# Fitting a helical minibinder to FlgN

This site on FlgN from Pirellulaceae poses a problem of mixed chemistry. Its helices present a long stretch of leucine, isoleucine and methionine, interrupted by glutamines and charged residues. A binder has to cover the greasy surface without leaving buried polar groups short of partners.

Target sequence: MATIAELEQTIDTRHQQLTVLLELTTQQEATIEQGHMNELMRILGVKQRLIEEFVSLSDQFKRDFDSFATRPSFSDVYRERNEACNSMHQELLAREAKCQETLTTSRDEIGEQLVRGDGARRAAAGYGGSTKPRPQGGGLDLSSDA

The starting binder has 64 residues and two helices: MKIIKKYLKFIIKFFKYFRKFLKLLLKGFNNGDDPEEIIKELRKTVKKLKKEFKETVKEFKEKK

This is the structural model for those sequences.
């Protein structure tokens, strides 16, 4: 049977791990901007190794939490820390989505250039949706592949 | 250009599974619908991430 202190320690550990992930995501964003794909792969490797620890921690927290006969009551400090962990998760999700969007756009632009090797291209309307749209169409669009 | 496209293809796939992992983890920690199923899906997603990362590293070590 778990104690409140053990649940609190799990929250502390989760908070620390999320902090490490956010720091890695900051580095990830920089490597994407710089185009340093080998460094990006290294960062993803570190993230991949941390994933098993998160699963184990989540599993342990759920088992401990469910072992209480009544819902445990956390101090204000740990209630706030748990809320901070949720906010950090949401921030990670948003930043990872943005990184994936950036890389997807780069992949699509490179794929477009490969198809256009000799000039034929269909409308590629998705790029720049969060910025000013650029002309799309069957005309000359070298200006649109920046 | 072709090697950069291979990088991006595999990296984007890793991000797909990593985002799925983060969503499942958040649900599991926040008392999602079925904790047992969420944990099961987390382990599947981890297995996919490990596989995709190993394949990506192998692909890049085999240089172009």

All structures and outcomes here are computed, and no binding has been measured. Each mutant is made from and compared with the parent, the best design up to that point. Edited positions always belong to the binder.

## 1. F15→Y, F18→L, L25→M

On the first helix, F15 touches target Q28, L44, C99, Q100 and L103. F18 meets target K47, I51 and E96, and L25 meets target F54 and H89.

Predicted binding is much weaker, so the parent stays. Y15 gains a hydrogen bond to target Q28, L18 loses target K47, and M25 keeps the same neighbors. Burying a hydroxyl at 15 or removing the ring at 18 could be costly.

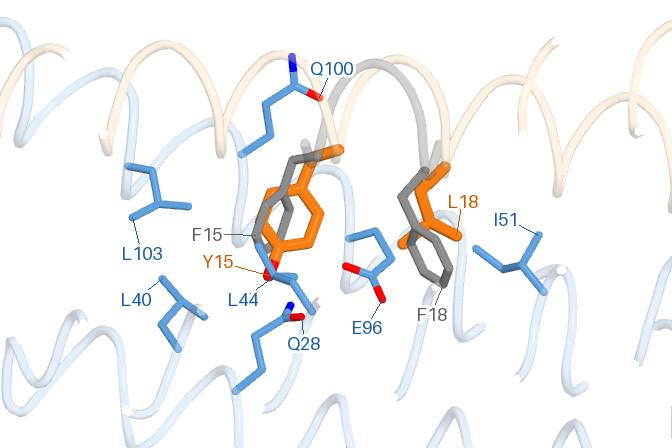
F15→Y and F18→L near target Q28, L44, I51 and E96, with old side chains gray, new ones orange and target residues blue. Only one of the repeated predictions is pictured each time, with dashes for its possible hydrogen bonds; only those that persist from model to model count as bonds in the text.

## 2. K5→Y, L26→Y, F29→W

K5 only grazes target I110, G111 and L114. At the helix's other end, L26 touches target N86 and H89, and F29 touches target R14 and F61.

The calculation strongly favors this mutant, which becomes the parent. Y5 settles against target R107, I110, G111 and L114, Y26 adds target Q90, and W29 adds target T10, L57 and S58. Larger rings probably cover more surface at both ends, though their contributions cannot be separated.

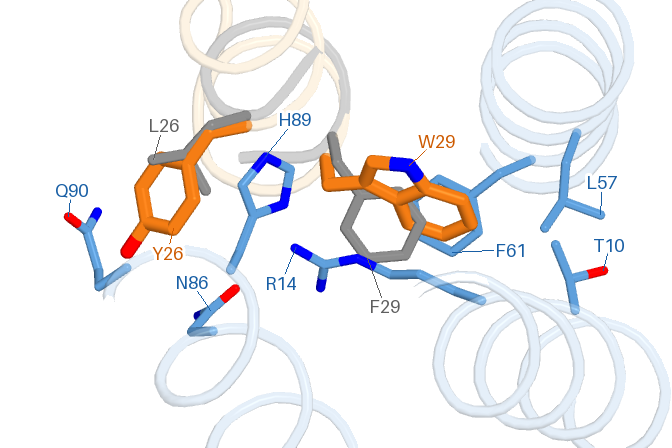
F29→W and L26→Y near target T10, R14, L57, F61, H89 and Q90.

## 3. I11→F, F53→Y

I11 rests on target L40, M41 and L44. From the second helix, F53 meets target M41, L44, G45 and Q48.

Predicted binding is improved, and both edits are carried forward. F11 additionally reaches target M37 and L103, while Y53 keeps its packing and hydrogen-bonds to the backbone of target M41. Binder Y7 also gains a hydrogen bond to target N38. Fuller packing and a satisfied hydroxyl may both help.

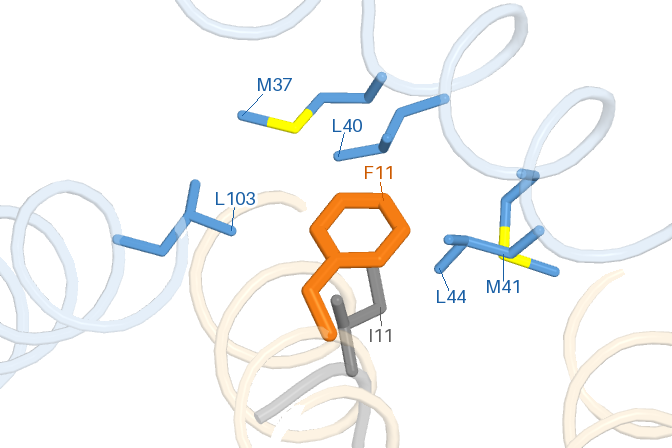
I11→F among target M37, L40, M41, L44 and L103.

## 4. I3→K, R19→I

I3 has no lasting target contact. R19 lies against target E96 and A97 and hydrogen-bonds to Q100.

By the model, this mutant is far less likely to bind, and it is dropped. I19 touches the same residues without the hydrogen bond, the binder shifts, and its L8 and F11 lose target L103. Arginine probably suits this polar, acidic patch better, although I3→K may contribute.

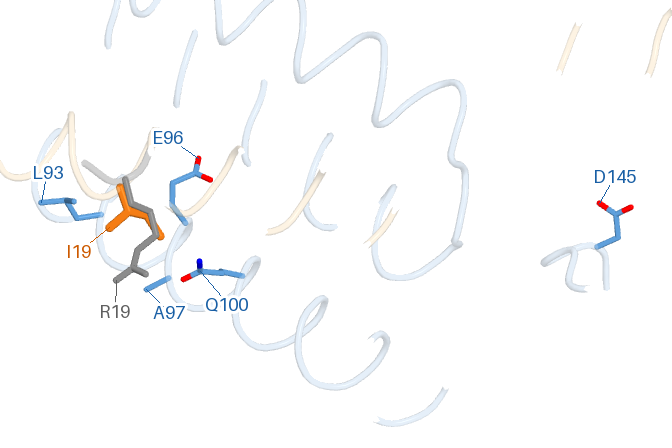
R19→I beside target E96, A97 and Q100.

## 5. F15→I, K64→N

F15 now contacts target Q28, L44, E96, Q100 and L103, while the terminal K64 has no regular partner.

Predicted binding is essentially unchanged, and the parent is retained. I15 keeps only target E96 and Q100, and N64 remains free. Despite its many neighbors, the ring at 15 appears dispensable.

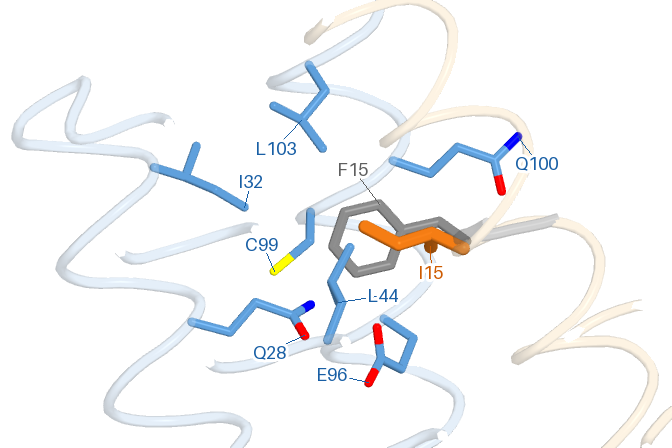
F15→I near target Q28, L44, E96, Q100 and L103.

## 6. I3→K, R19→I, I39→M

The edits at the noncontacting I3 and at R19, the partner of target Q100, recur with one at I39, which touches target D59.

The combination is strongly disfavored by the calculation and is discarded. M39 still meets target D59, and I19 again lacks the hydrogen bond. Binder I12 bonds to target Q100 through its backbone, apparently without compensating. R19→I remains the likelier cause, though it again comes with I3→K.

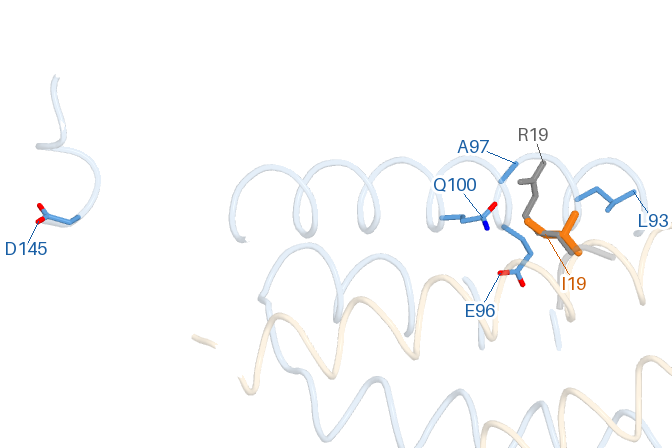
R19→I with target L93, E96, A97 and Q100.

## 7. E36→D, K64→N

Neither E36, on the second helix, nor K64 engages the target consistently.

These edits are predicted to be tolerated, with no gain, so the parent stands. D36 and N64 also stay off the interface, which probably explains the indifference.

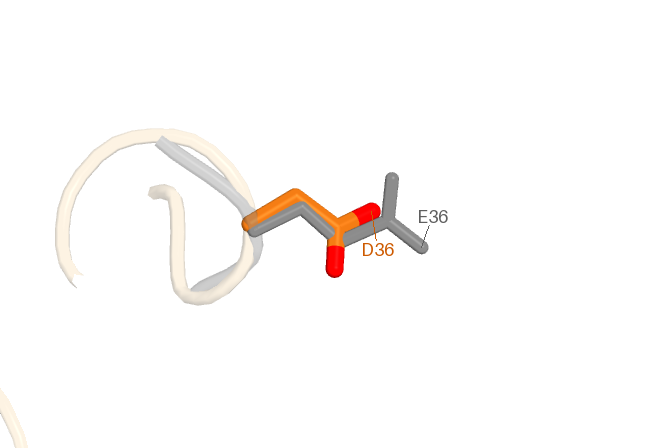
E36→D, with no target residue near enough to draw.

## 8. F14→M, R43→H, T56→M

F14 lies on target L44 and Q48, and T56 on target M41. R43 touches target V55 and forms a salt bridge with D59.

Predicted binding is reduced, and the edits are not kept. M14 loses target Q48, H43 trades the salt bridge for a hydrogen bond, and M56 stays on target M41. Binder L8 and F11 lose target L103. A flexible chain at 14 may pack less well than a ring, but any of the edits could contribute.

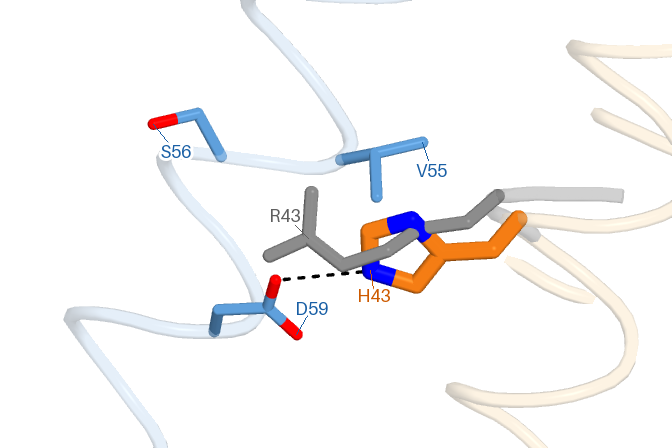
R43→H beside target V55, S56 and D59.

## 9. F14→L, F18→I, W29→F

F14 covers target L44 and Q48, F18 reaches target L21, K47, I51 and E96, and W29 spans target T10, R14, L57, S58 and F61.

Together the edits are predicted to be very damaging, and the parent stays. L14 retains only target L44, I18 only target I51, and F29 only target S58. Shrinking all three side chains probably leaves much of the helix poorly packed.

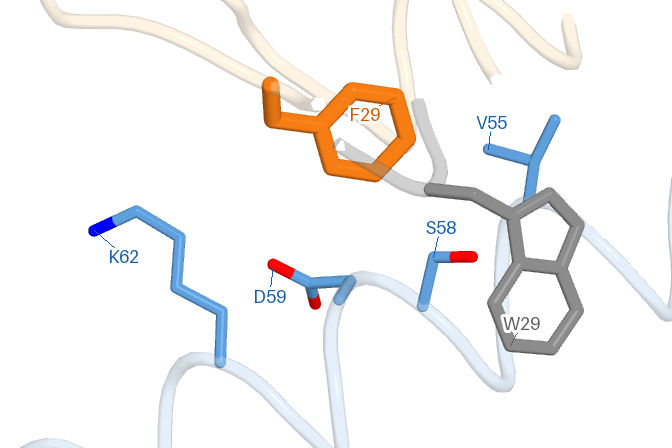
W29→F near target V55, S58, D59 and K62, with the parent laid onto the mutant's pose.

## 10. M1→L, L8→E

M1 touches target I110, Q113 and L114, and L8 sits among target M37, L103, S106 and R107.

This mutant has much weaker predicted binding and is set aside. L1 loses target Q113. E8 hydrogen-bonds to target S106 and the R107 backbone but loses M37. Those bonds probably fail to repay the cost of stripping water from a carboxylate.

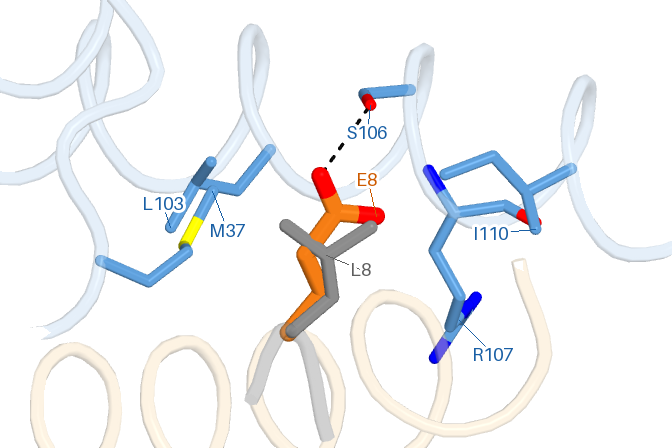
L8→E among target M37, L103, S106 and R107.

## 11. Y7→M, L42→I

Y7 leans on target M37 and M41 and hydrogen-bonds to N38. L42 contacts target V55.

The model rates the mutant far less likely to bind, so the parent remains. M7 keeps only target M37, I42 stays on target V55, and binder Y53 loses target L44. Either the lost tyrosine contacts or a β-branched side chain at 42 might matter, but the contacts do not settle the cause.

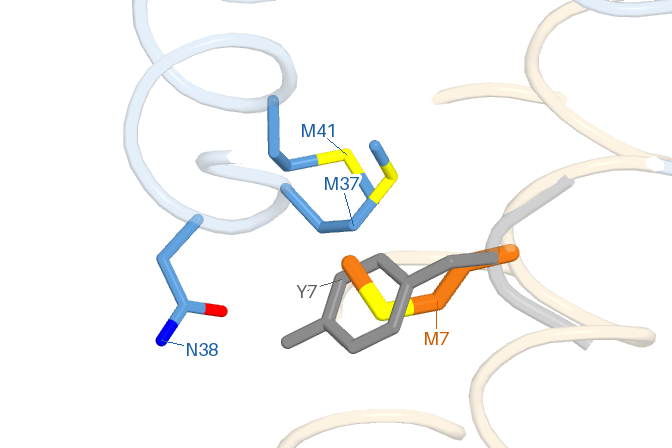
Y7→M beside target M37, N38 and M41.

## 12. W29→Y, V46→N

W29 occupies the patch around target R14, L57 and F61, while V46 touches target I51 and E52.

Predicted binding is sharply reduced, and neither edit is kept. The binder sits differently: Y29 now meets target H89, Q90 and L93, with hydrogen bonds to K62, H89 and Q90, and N46 merely brushes target Q48. Losing nonpolar bulk at either position may undermine the earlier arrangement.

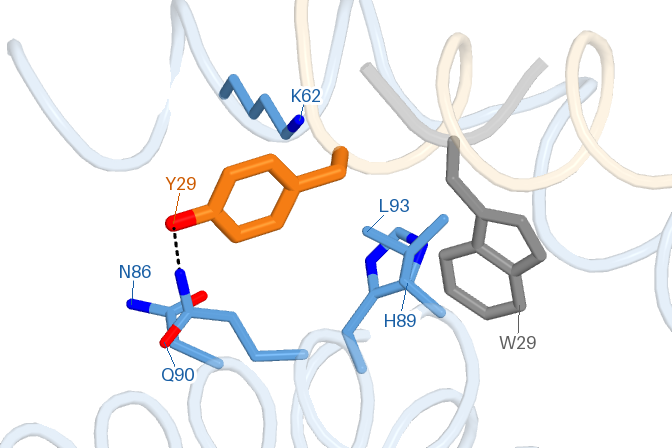
W29→Y near target K62, H89, Q90 and L93, with the parent laid onto the mutant's pose.

## 13. F11→L, Y26→L, W29→F

F11 contacts target M37, L40, M41, L44 and L103. Y26 touches target N86, H89 and Q90, and W29 covers the patch including target T10 and F61.

The calculation disfavors this mutant, leaving the parent in place. L11 keeps only target L40 and L103, L26 loses target N86, and F29 loses target T10. Reduced coverage is the likely reason.

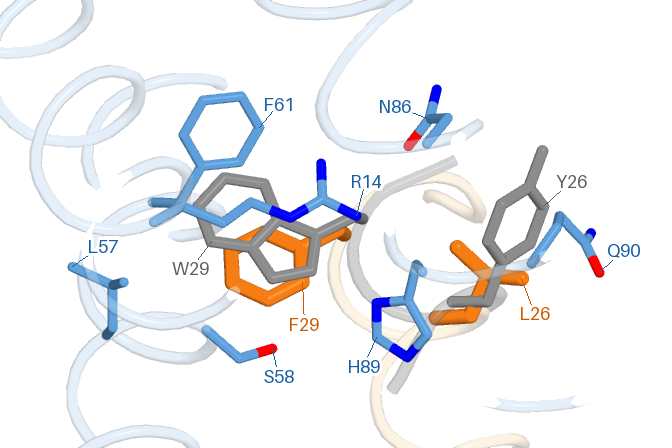
W29→F and Y26→L near target R14, L57, F61, N86 and H89.

## 14. Y7→K, F21→I, L42→A

Y7 engages target M37, N38 and M41, F21 lies across target I51, F54 and V55, and L42 also meets target V55.

Predicted binding stays about level, and the parent is kept. K7 retains only target M37, I21 only target I51, and A42 still touches target V55. New contacts from binder K2, I4 and L22 may compensate. Since K7 loses the same partners as M7, that loss alone does not explain mutant 11.

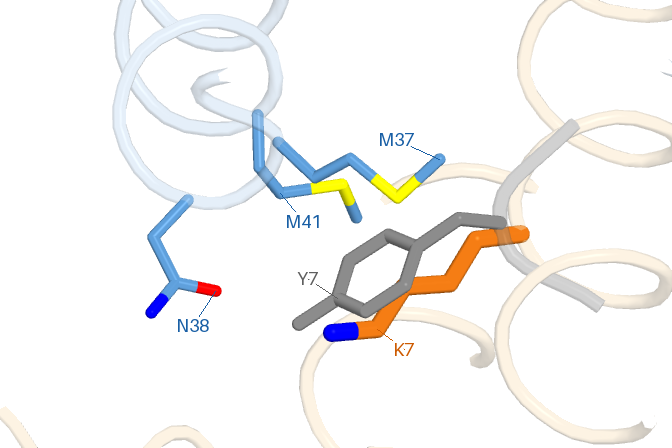
Y7→K beside target M37, N38 and M41.

## 15. F11→E, K16→A, K50→N

F11 sits in the hydrophobic cluster around target L40, M41 and L44, and K16 skims target Q100. K50 hydrogen-bonds to target Q48 and touches E52.

The edits are predicted to be severely damaging and are rejected. The model cannot place this binder reliably, so its contacts are unknown. A charge among the target's leucines and methionines is the most plausible cause, though it is not tested alone.

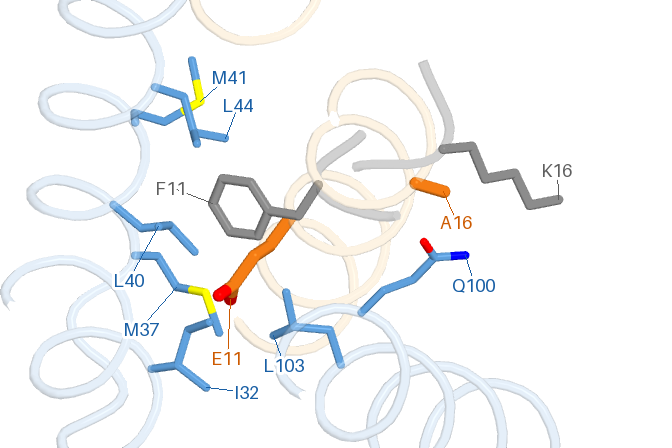
F11→E and K16→A near target M37, L40, L44 and Q100, with the mutant laid onto the parent's pose.

## 16. M1→V, I12→N, Y53→H

M1 meets target I110, Q113 and L114, and I12 meets target L103, T104 and R107. Y53 covers target M41, L44, G45 and Q48, bonding to the M41 backbone.

Predicted binding is far weaker, and the parent stands. V1 keeps only target L114, N12 hydrogen-bonds to target L103 and T104, and H53 touches only target M41 and N38, bonding to the latter. New polar bonds again seem a poor exchange for nonpolar packing.

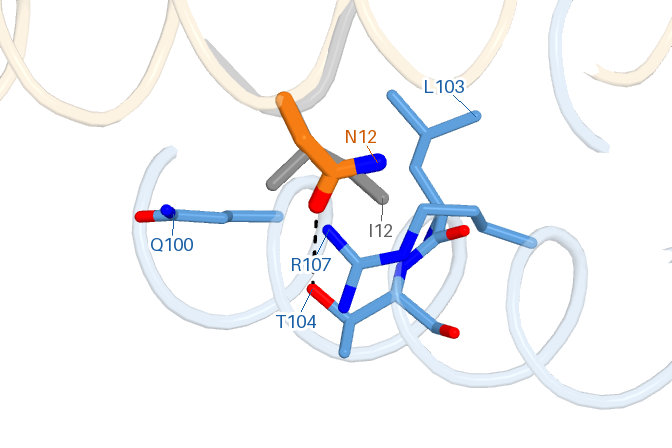
I12→N near target Q100, L103, T104 and R107.

## 17. R43→K, T56→S

R43 pairs with target D59 and rests on V55, while T56 touches target M41.

The calculation finds little difference, so the parent is unchanged. K43 loses the salt bridge, and both new side chains only brush the target. These contacts appear optional, which points tentatively to F14→M in mutant 8, although the replacements at 43 and 56 differ there.

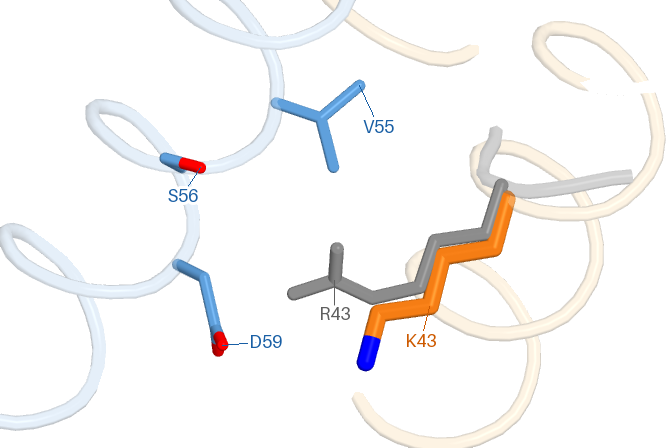
R43→K beside target V55, S56 and D59.

## What FlgN asks of a binder

The best design is mutant 3, carrying K5→Y, I11→F, L26→Y, F29→W and F53→Y. Its predicted binding is much stronger than the starting design's, and its interface is modelled with confidence.

Final sequence: MKIIYKYLKFFIKFFKYFRKFLKLLYKGWNNGDDPEEIIKELRKTVKKLKKEYKETVKEFKEKK

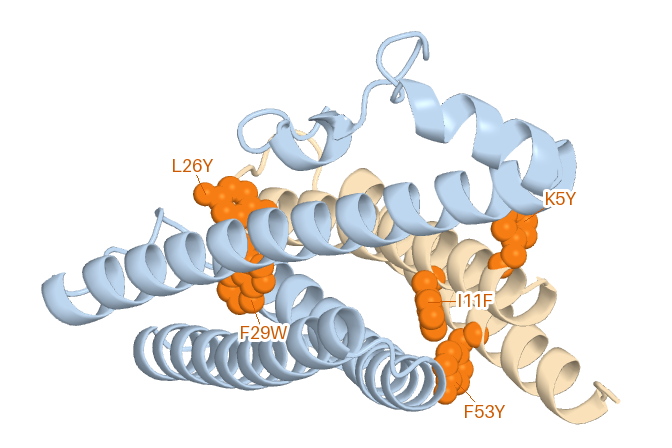
The final complex, with the target pale blue, the binder pale orange and side chains that differ from the start as orange spheres.

The predictions favor a long hydrophobic face on the binder's first helix, with large rings at both ends: Y5 against target I110 and L114, Y26 against target H89 and Q90, and W29 across target R14, L57 and F61. Between them, they favor F11 in the cluster around target M41, nonpolar L8 and I12 near target L103, and aromatic F14 and F18 over target L44 and I51. Polar groups appear useful where they add a bond while preserving packing, as R19 does with target Q100 and Y53 with the backbone of target M41. Every mutant combines edits, so these assignments remain inferences.

The calculation tolerates some substitutions at binder positions 7, 15, 21, 36, 42, 43, 56 and 64, depending on the replacement and its accompanying edits. It disfavors designs with acidic residues at 8 or 11, asparagine at 12 or 46, isoleucine at 19, or smaller side chains at 14, 18 or 29.